Interviewer: What surface does this antibody Fv cover on its target, a bacterial P-II family nitrogen regulator?

The target sequence is: MSMSEVKAFIHRNRVADVVSALNSAGFRNITVVDVQGILKALSNKEQDYSVDIGKKVVTEVKLELVCDNDARTAEAVEAIRDNAKTGRPSAGWIFVSDIHSSIEITN

The starting Fv, numbered sequentially along each chain, is: VH: QVQLVQSGAEVKKPGSSVKVSCKASGYTFYFRPIEWVRQAPGQGLEWMGIILLFKSYRDYNQRFKGRVTITADESTSTAYMELSSLRSEDTAVYYCARLRPRGSSLVGLWGQGTLVTVSS VL: DIVMTQTPLSLSVTPGQPASISCRSSQSLLSFQGDEDLHWYLQKPGQSPQLLIYEVSNTASGVPDRFSGSGSGTDFTLKISRVEAEDVGVYYCMQYPNDRGTFGQGTKLEIK

Modelled complex:
């Protein structure tokens, strides 16, 4: 198995540095998606704050890219991990999935 | 500066095994593959295999019919190539290398080579 | 597996003249990321191989600008605009798609 999809959920304030690092490593096909995730229960105070802020609650960005082989996947994962740190105990997650088939949409 | 330093030359008898070491400097060994290439006297380069600790990835040139085993020790940043059931045709210089130059870690780096001589 | 075929296998060149080496792969090397993992190595007599060109057309650090690479898909070319005596050796193309490395047979360059 050689092709993999890399998904990274990182803080918005780290996106520029992560994308720059990926570009420096030669990755050009990178998708960036703003996300609102409710991944865990919030405290009553955090829930109230989140509701009040509304459209300013987006603190995570999803990065997606397809890597052609395991060596390139390792380079992408390392670049994201090293550049997405925020100084907090947890700064996000990287998921790697094998791609079993890919089909170009033509015509 | 990344360097690849290999173990010294060996003389082996047919039917035995050889294990060549390749020490890489640095502590990002987990995400960087090491590949093995050999060159018999007067011959071209022959890719033998790859190890990458990320995803526990290994692959081998099928021409060796399962005689090659590549391992690594992350704590010492050292890769190993073991070739078993040696034949005289296995007399060659064996290289470890970082053969995937790209981006910010642009290194087409080869070890110094290890001569393995197989003779009676 | 991808097969890499180099032509010519031997090349004799008068100093100062151009040289061209061809490398053909059995299938396209273009990746989803737009990479073409086709590299050129030079092995000078008595030395370990050295990187000349990476990803088809990028010159490695310290390599003279008389070396250039081009091509795409299945057909790739290394050119030397003016061959010098120090260019003697064996030139190999190499590819990496799908995790396996493969070298071409090599092209021996000699001075006439």
């Amino acid at each position: 198995m050689s092709m993999s999809e890399v998904k990274a959920f990182i803080h918005r304030n780290r996106v520029a540095d992560v994308v720059s690092a990926l570009n420096s490593a030669g990755f050009r096909n990178i998708t960036v998606v703003d996300v609102q995730g409710i991944l865990k229960a919030l405290s009553n105070k955090e829930q109230d704050y989140s509701v009040d802020i509304g459209k300013k609650v987006v603190t995570e960005v999803k990065l997606e890219l397809v890597c052609d082989n395991d060596a390139r996947t390792a380079e992408a994962v390392e670049a994201i991990r090293d550049n997405a740190k925020t100084g907090r105990p947890s700064a996000g997650w990287i998921f790697v999935s094998d791609i079993h088939s890919s089909i170009e949409i033509t015509n | 500066q990344v360097q690849l330093v290999q173990s010294g030359a060996e003389v082996k008898k047919p039917g035995s095994s050889v294990k060549v070491s390749c020490k890489a400097s640095g502590y990002t060994f987990y995400f960087r593959p090491i590949e093995w290439v050999r060159q018999a006297p007067g011959q071209g380069l022959e890719w033998m295999g790859i190890i990458l600790l990320f995803k526990s990835y290994r692959d081998y040139n099928q021409r060796f019919k399962g005689r090659v085993t590549i391992t690594a020790d992350e704590s010492t940043s050292t890769a190993y190539m073991e070739l078993s059931s040696l034949r005289s045709e296995d007399t060659a210089v064996y290289y470890c290398a970082r053969l995937r130059p790209r981006g910010s870690s642009l290194v087409g780096l080869w070890g110094q080579g290890t001569l393995v001589t197989v003779s009676s | 597996d991808i097969v890499m075929t180099q032509t010519p296998l031997s090349l004799s060149v008068t100093p100062g003249q151009p040289a061209s080496i061809s490398c053909r792969s059995s299938q396209s090397l273009l990746s989803f990321q737009g990479d073409e993992d086709l590299h050129w190595y030079l092995q000078k007599p008595g030395q370990s191989p050295q990187l000349l060109i990476y990803e088809v057309s990028n010159t490695a650090s310290g390599v003279p600008d008389r070396f250039s690479g081009s091509g795409s898909g299945t057909d790739f070319t290394l050119k030397i605009s003016r061959v010098e005596a120090e260019d003697v050796g064996v030139y190999y193309c190499m590819q990496y798609p799908n995790d396996r490395g493969t070298f071409g047979q090599g092209t021996k360059l000699e001075i006439k």

Designer: It covers a helix running from target D70 to R81, plus neighboring loops and strands. The heavy chain lies mainly along the helix, while the light chain meets the loops around target R28 and D68. Every structure and outcome here is computed, and none is confirmed by experiment.

Interviewer: What happens with heavy-chain K55→R + light-chain D99→N?

Designer: The pair is predicted to boost binding and becomes the parent. Arginine keeps the salt bridge to target D98 and rests against V96, though it gives up lysine's links to S4 and D70. Asparagine replaces a negative charge near target D70 with a hydrogen bond to it. Relieving that repulsion may help, but neither swap can take sole credit.

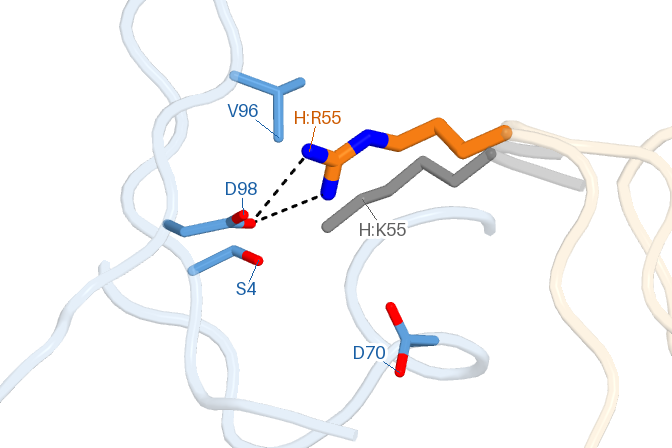
Heavy-chain K55→R near target S4, D70, V96 and D98, with the old side chain gray, the new one orange and target residues blue. Dashes in these pictures mark polar contacts in a single prediction; the description keeps to bonds found in a majority of the models.

Interviewer: And heavy-chain S104→R?

Designer: Predicted binding is essentially unchanged, so the parent stays. Serine only grazes target S24, and arginine finds no lasting partner.

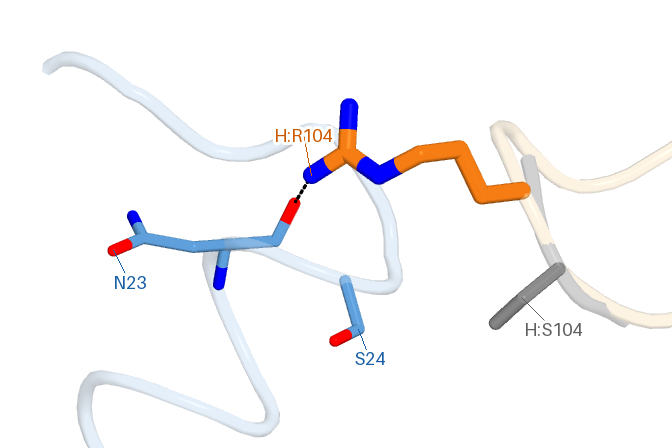
Heavy-chain S104→R near target N23 and S24.

Interviewer: How about heavy-chain R55→F + light-chain P97→E?

Designer: That variant is strongly disfavored by the calculation. Phenylalanine cannot form the salt bridge to target D98, and glutamate brings negative charge toward target N69, which is flanked by aspartates. Either could hurt, but no reliable structure emerges to show the new contacts.

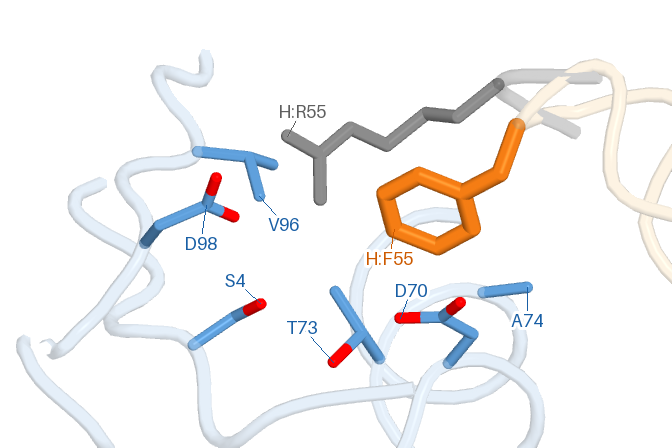
Heavy-chain R55→F near target S4, D70, V96 and D98.

Interviewer: What does light-chain Q33→L + N98→D do?

Designer: It is expected to reduce affinity. Glutamine, in CDR-L1, hydrogen-bonds to the target backbone at R28, N29 and V66, whereas leucine merely leans on V66. Neighboring light-chain F32 also loses its backbone hydrogen bonds, and the new aspartate drops asparagine's contact with target M1. The broken polar network is a plausible cause, though the swaps are not separated.

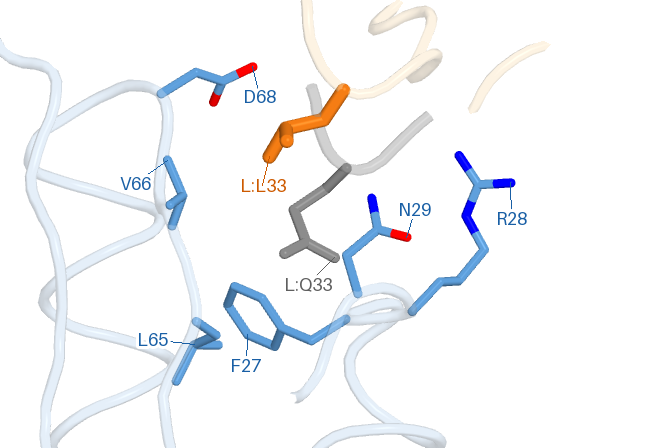
Light-chain Q33→L near target R28, N29, V66 and D68.

Interviewer: And light-chain F32→I?

Designer: The calculation is indifferent, and phenylalanine stays. Isoleucine keeps the backbone hydrogen bonds to target N29 and D68, trading contact with M3 for C67 and D68. Light-chain Y96 gains a hydrogen bond to target N69, while light-chain S31 and Q33 lose theirs to target D68, so the changes may cancel.

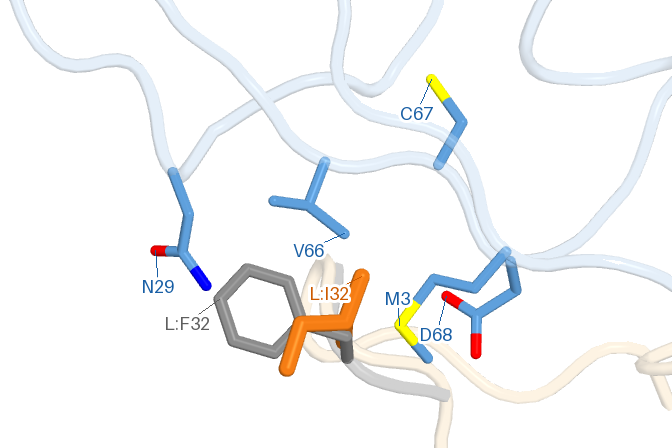
Light-chain F32→I near target M3, N29, V66, C67 and D68.

Interviewer: What about heavy-chain R55→W + light-chain N99→F?

Designer: Together they are predicted to destabilize the complex severely. These bulky rings cannot reproduce the salt bridge to target D98 or asparagine's hydrogen bonding to target D70. The binding geometry is uncertain, but this acidic region seems to prefer polar partners.

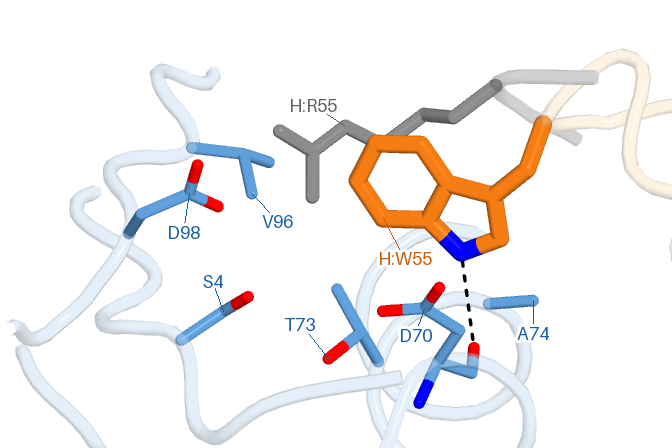
Heavy-chain R55→W near target S4, D70, V96 and D98.

Interviewer: How does heavy-chain F54→L + light-chain N99→G fare?

Designer: It is predicted to bind far more weakly. In the parent, the CDR-H2 phenylalanine covers target T73, A74 and V77. Leucine offers less surface, and glycine has no side chain to reach target D70. With no dependable placement for the variant, the blame cannot be divided.

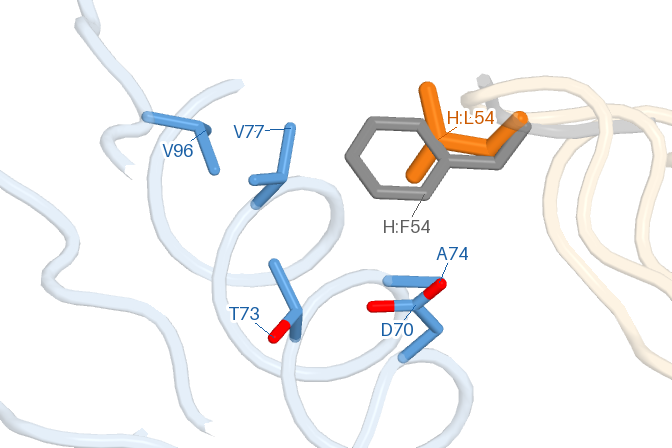
Heavy-chain F54→L near target T73, A74 and V77.

Interviewer: What about light-chain D37→Y?

Designer: This swap is expected to enhance affinity, and it joins the parent. The CDR-L1 aspartate scarcely reaches target N69, while tyrosine hydrogen-bonds to D68 and lies against D68 and R72. Longer reach and less negative charge beside an acidic loop probably both help. Elsewhere, heavy-chain R100 gains a salt bridge to target E75 while nearing the like-charged R72. Light-chain F32 picks up target S102 but lets go of N29, V66 and D68.

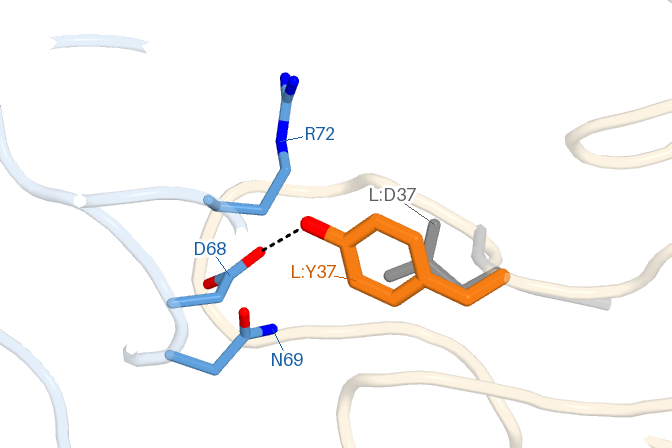
Light-chain D37→Y near target D68, N69 and R72.

Interviewer: And heavy-chain L52→H + light-chain S31→K?

Designer: The combination is predicted to diminish binding sharply. Leucine sits against target D70 and A74, and serine hydrogen-bonds to target D68. A polar ring and a long lysine may fit these close contacts poorly, despite lysine's complementary charge, but the modelled arrangement is too uncertain to tell.

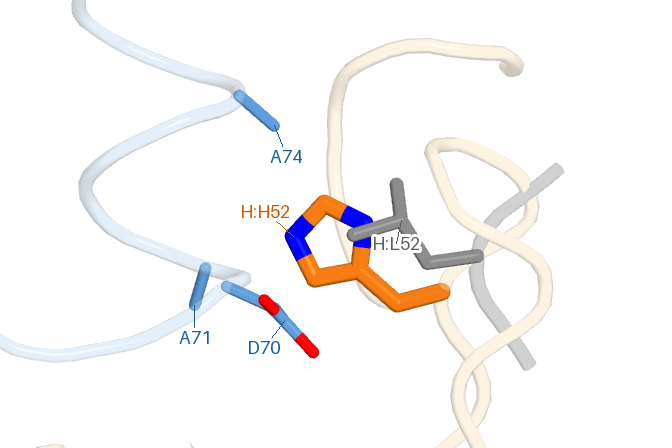
Heavy-chain L52→H near target D70, A71 and A74.

Interviewer: What comes of heavy-chain F31→H + F54→L?

Designer: It is heavily disfavored by the calculation. The CDR-H1 phenylalanine at 31 spans target A74, V77, E78 and R81, sharing the helix face with heavy-chain F54. Making one more polar and the other smaller probably weakens that hydrophobic cover, although the new contacts are unresolved.

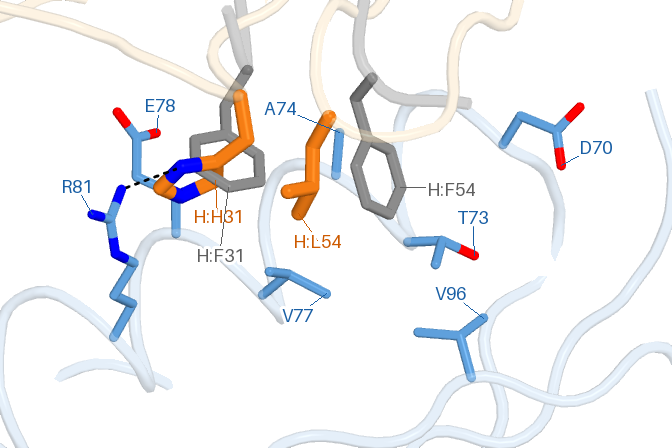
Heavy-chain F31→H + F54→L near target T73, A74, V77, E78 and R81.

Interviewer: How about heavy-chain R32→Y + S104→R?

Designer: This variant is predicted to bind more weakly. Tyrosine still touches target E78 but forfeits the salt bridge, and the arginine at 104 again has no stable contact. Since that swap alone is neutral in an earlier parent, the lost charge pair is the likelier cause.

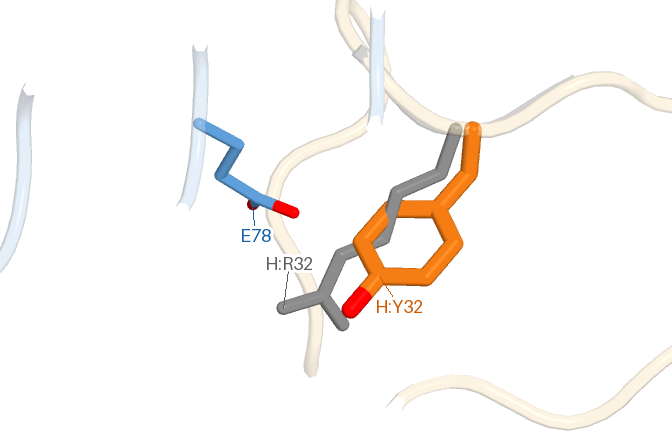
Heavy-chain R32→Y near target E78.

Interviewer: And light-chain Y37→W + P97→M?

Designer: They are predicted to destabilize the complex. Tryptophan stays against target R72 but loses tyrosine's hydrogen bond to D68. Methionine gives up proline's contact with target A71 and only brushes D68 and N69. Heavy-chain R100 and R102 also lose their salt bridges to target E75 and E78. New contacts from heavy-chain P33 and light-chain F32 apparently do not compensate.

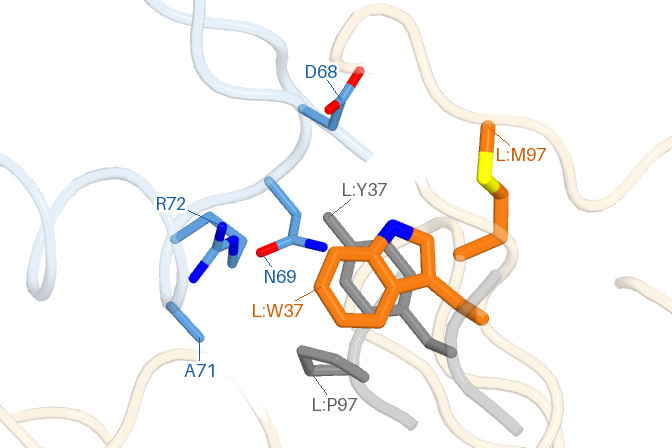
Light-chain Y37→W + P97→M near target D68, N69, A71 and R72.

Interviewer: What does heavy-chain F54→V do?

Designer: It is expected to reduce affinity greatly. Valine reaches target A74 but not T73 or V77, and heavy-chain F31 loses its own contact with target A74. Hydrophobicity without the ring's reach appears insufficient, which also fits both variants with leucine here.

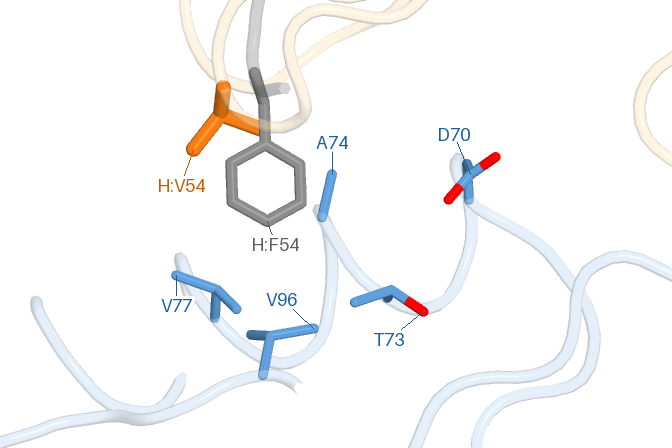
Heavy-chain F54→V near target T73, A74 and V77.

Interviewer: What about heavy-chain R102→Y?

Designer: Predicted affinity holds about level, so arginine remains. In the parent, this CDR-H3 residue touches target E75 and forms a salt bridge with E78. Tyrosine lies against both and hydrogen-bonds to E78, apparently a fair exchange.

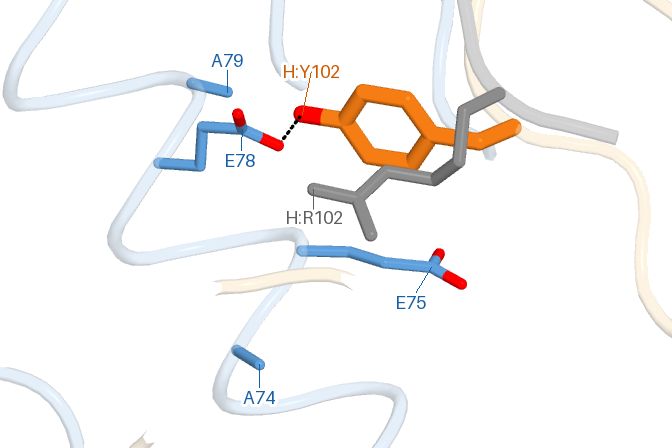
Heavy-chain R102→Y near target E75 and E78.

Interviewer: And heavy-chain F31→R?

Designer: The swap is predicted to diminish binding drastically. It removes the ring lying across target A74, V77, E78 and R81, and no trustworthy binding mode results. Arginine could in principle pair with target E78, but it probably suits the nonpolar patch and the nearby positive R81 poorly.

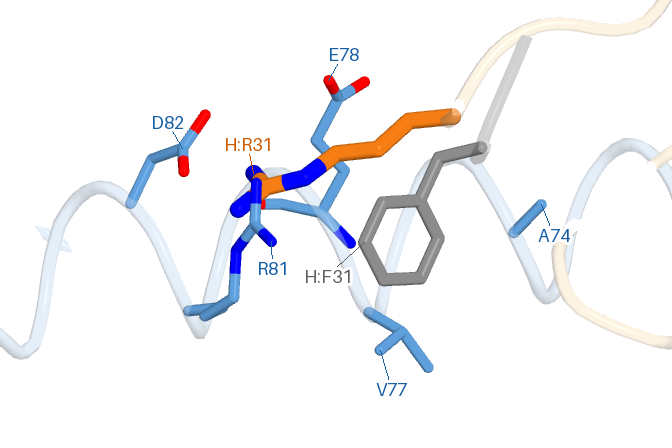
Heavy-chain F31→R, laid onto the parent's pose, near target A74, V77, E78 and R81.

Interviewer: Which design comes out best overall?

Designer: The one carrying heavy-chain K55→R + light-chain D37→Y + light-chain D99→N. It is predicted to bind far more tightly than the start, with moderate confidence in the modelled interface.

Its sequence is: VH: QVQLVQSGAEVKKPGSSVKVSCKASGYTFYFRPIEWVRQAPGQGLEWMGIILLFRSYRDYNQRFKGRVTITADESTSTAYMELSSLRSEDTAVYYCARLRPRGSSLVGLWGQGTLVTVSS VL: DIVMTQTPLSLSVTPGQPASISCRSSQSLLSFQGDEYLHWYLQKPGQSPQLLIYEVSNTASGVPDRFSGSGSGTDFTLKISRVEAEDVGVYYCMQYPNNRGTFGQGTKLEIK

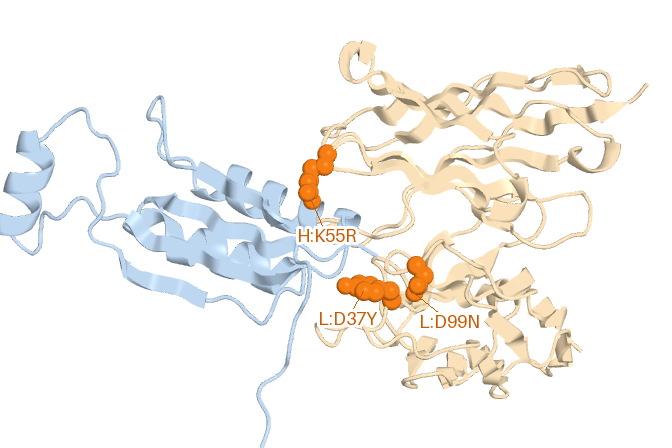
The whole final complex, with the target pale blue, the binder pale orange and side chains that differ from the start as orange spheres.

Interviewer: So what does this target want from a binder?

Designer: The predictions favor phenylalanines at heavy-chain 31 and 54 over the helix patch around target A74 and V77, with heavy-chain L52 alongside. Around that core they favor positive partners for the acids: heavy-chain R32 for target E78, heavy-chain R100 for target E75, and heavy-chain R55, which in the final model bridges both target D70 and D98.

At the loops, they favor hydrogen bonding from light-chain S31, Q33 and Y37 around target N29 and D68. Neutral asparagine is retained at light-chain 99, though its separate contribution is unknown. Light-chain 32 tolerates isoleucine, heavy-chain 102 tyrosine and heavy-chain 104 arginine.

The calculation most clearly disfavors shrinking heavy-chain F54 or putting arginine in place of heavy-chain F31. Paired swaps also caution against aromatics at heavy-chain 55 and against replacing the light chain's hydrogen-bonding side chains with greasier or bulkier ones.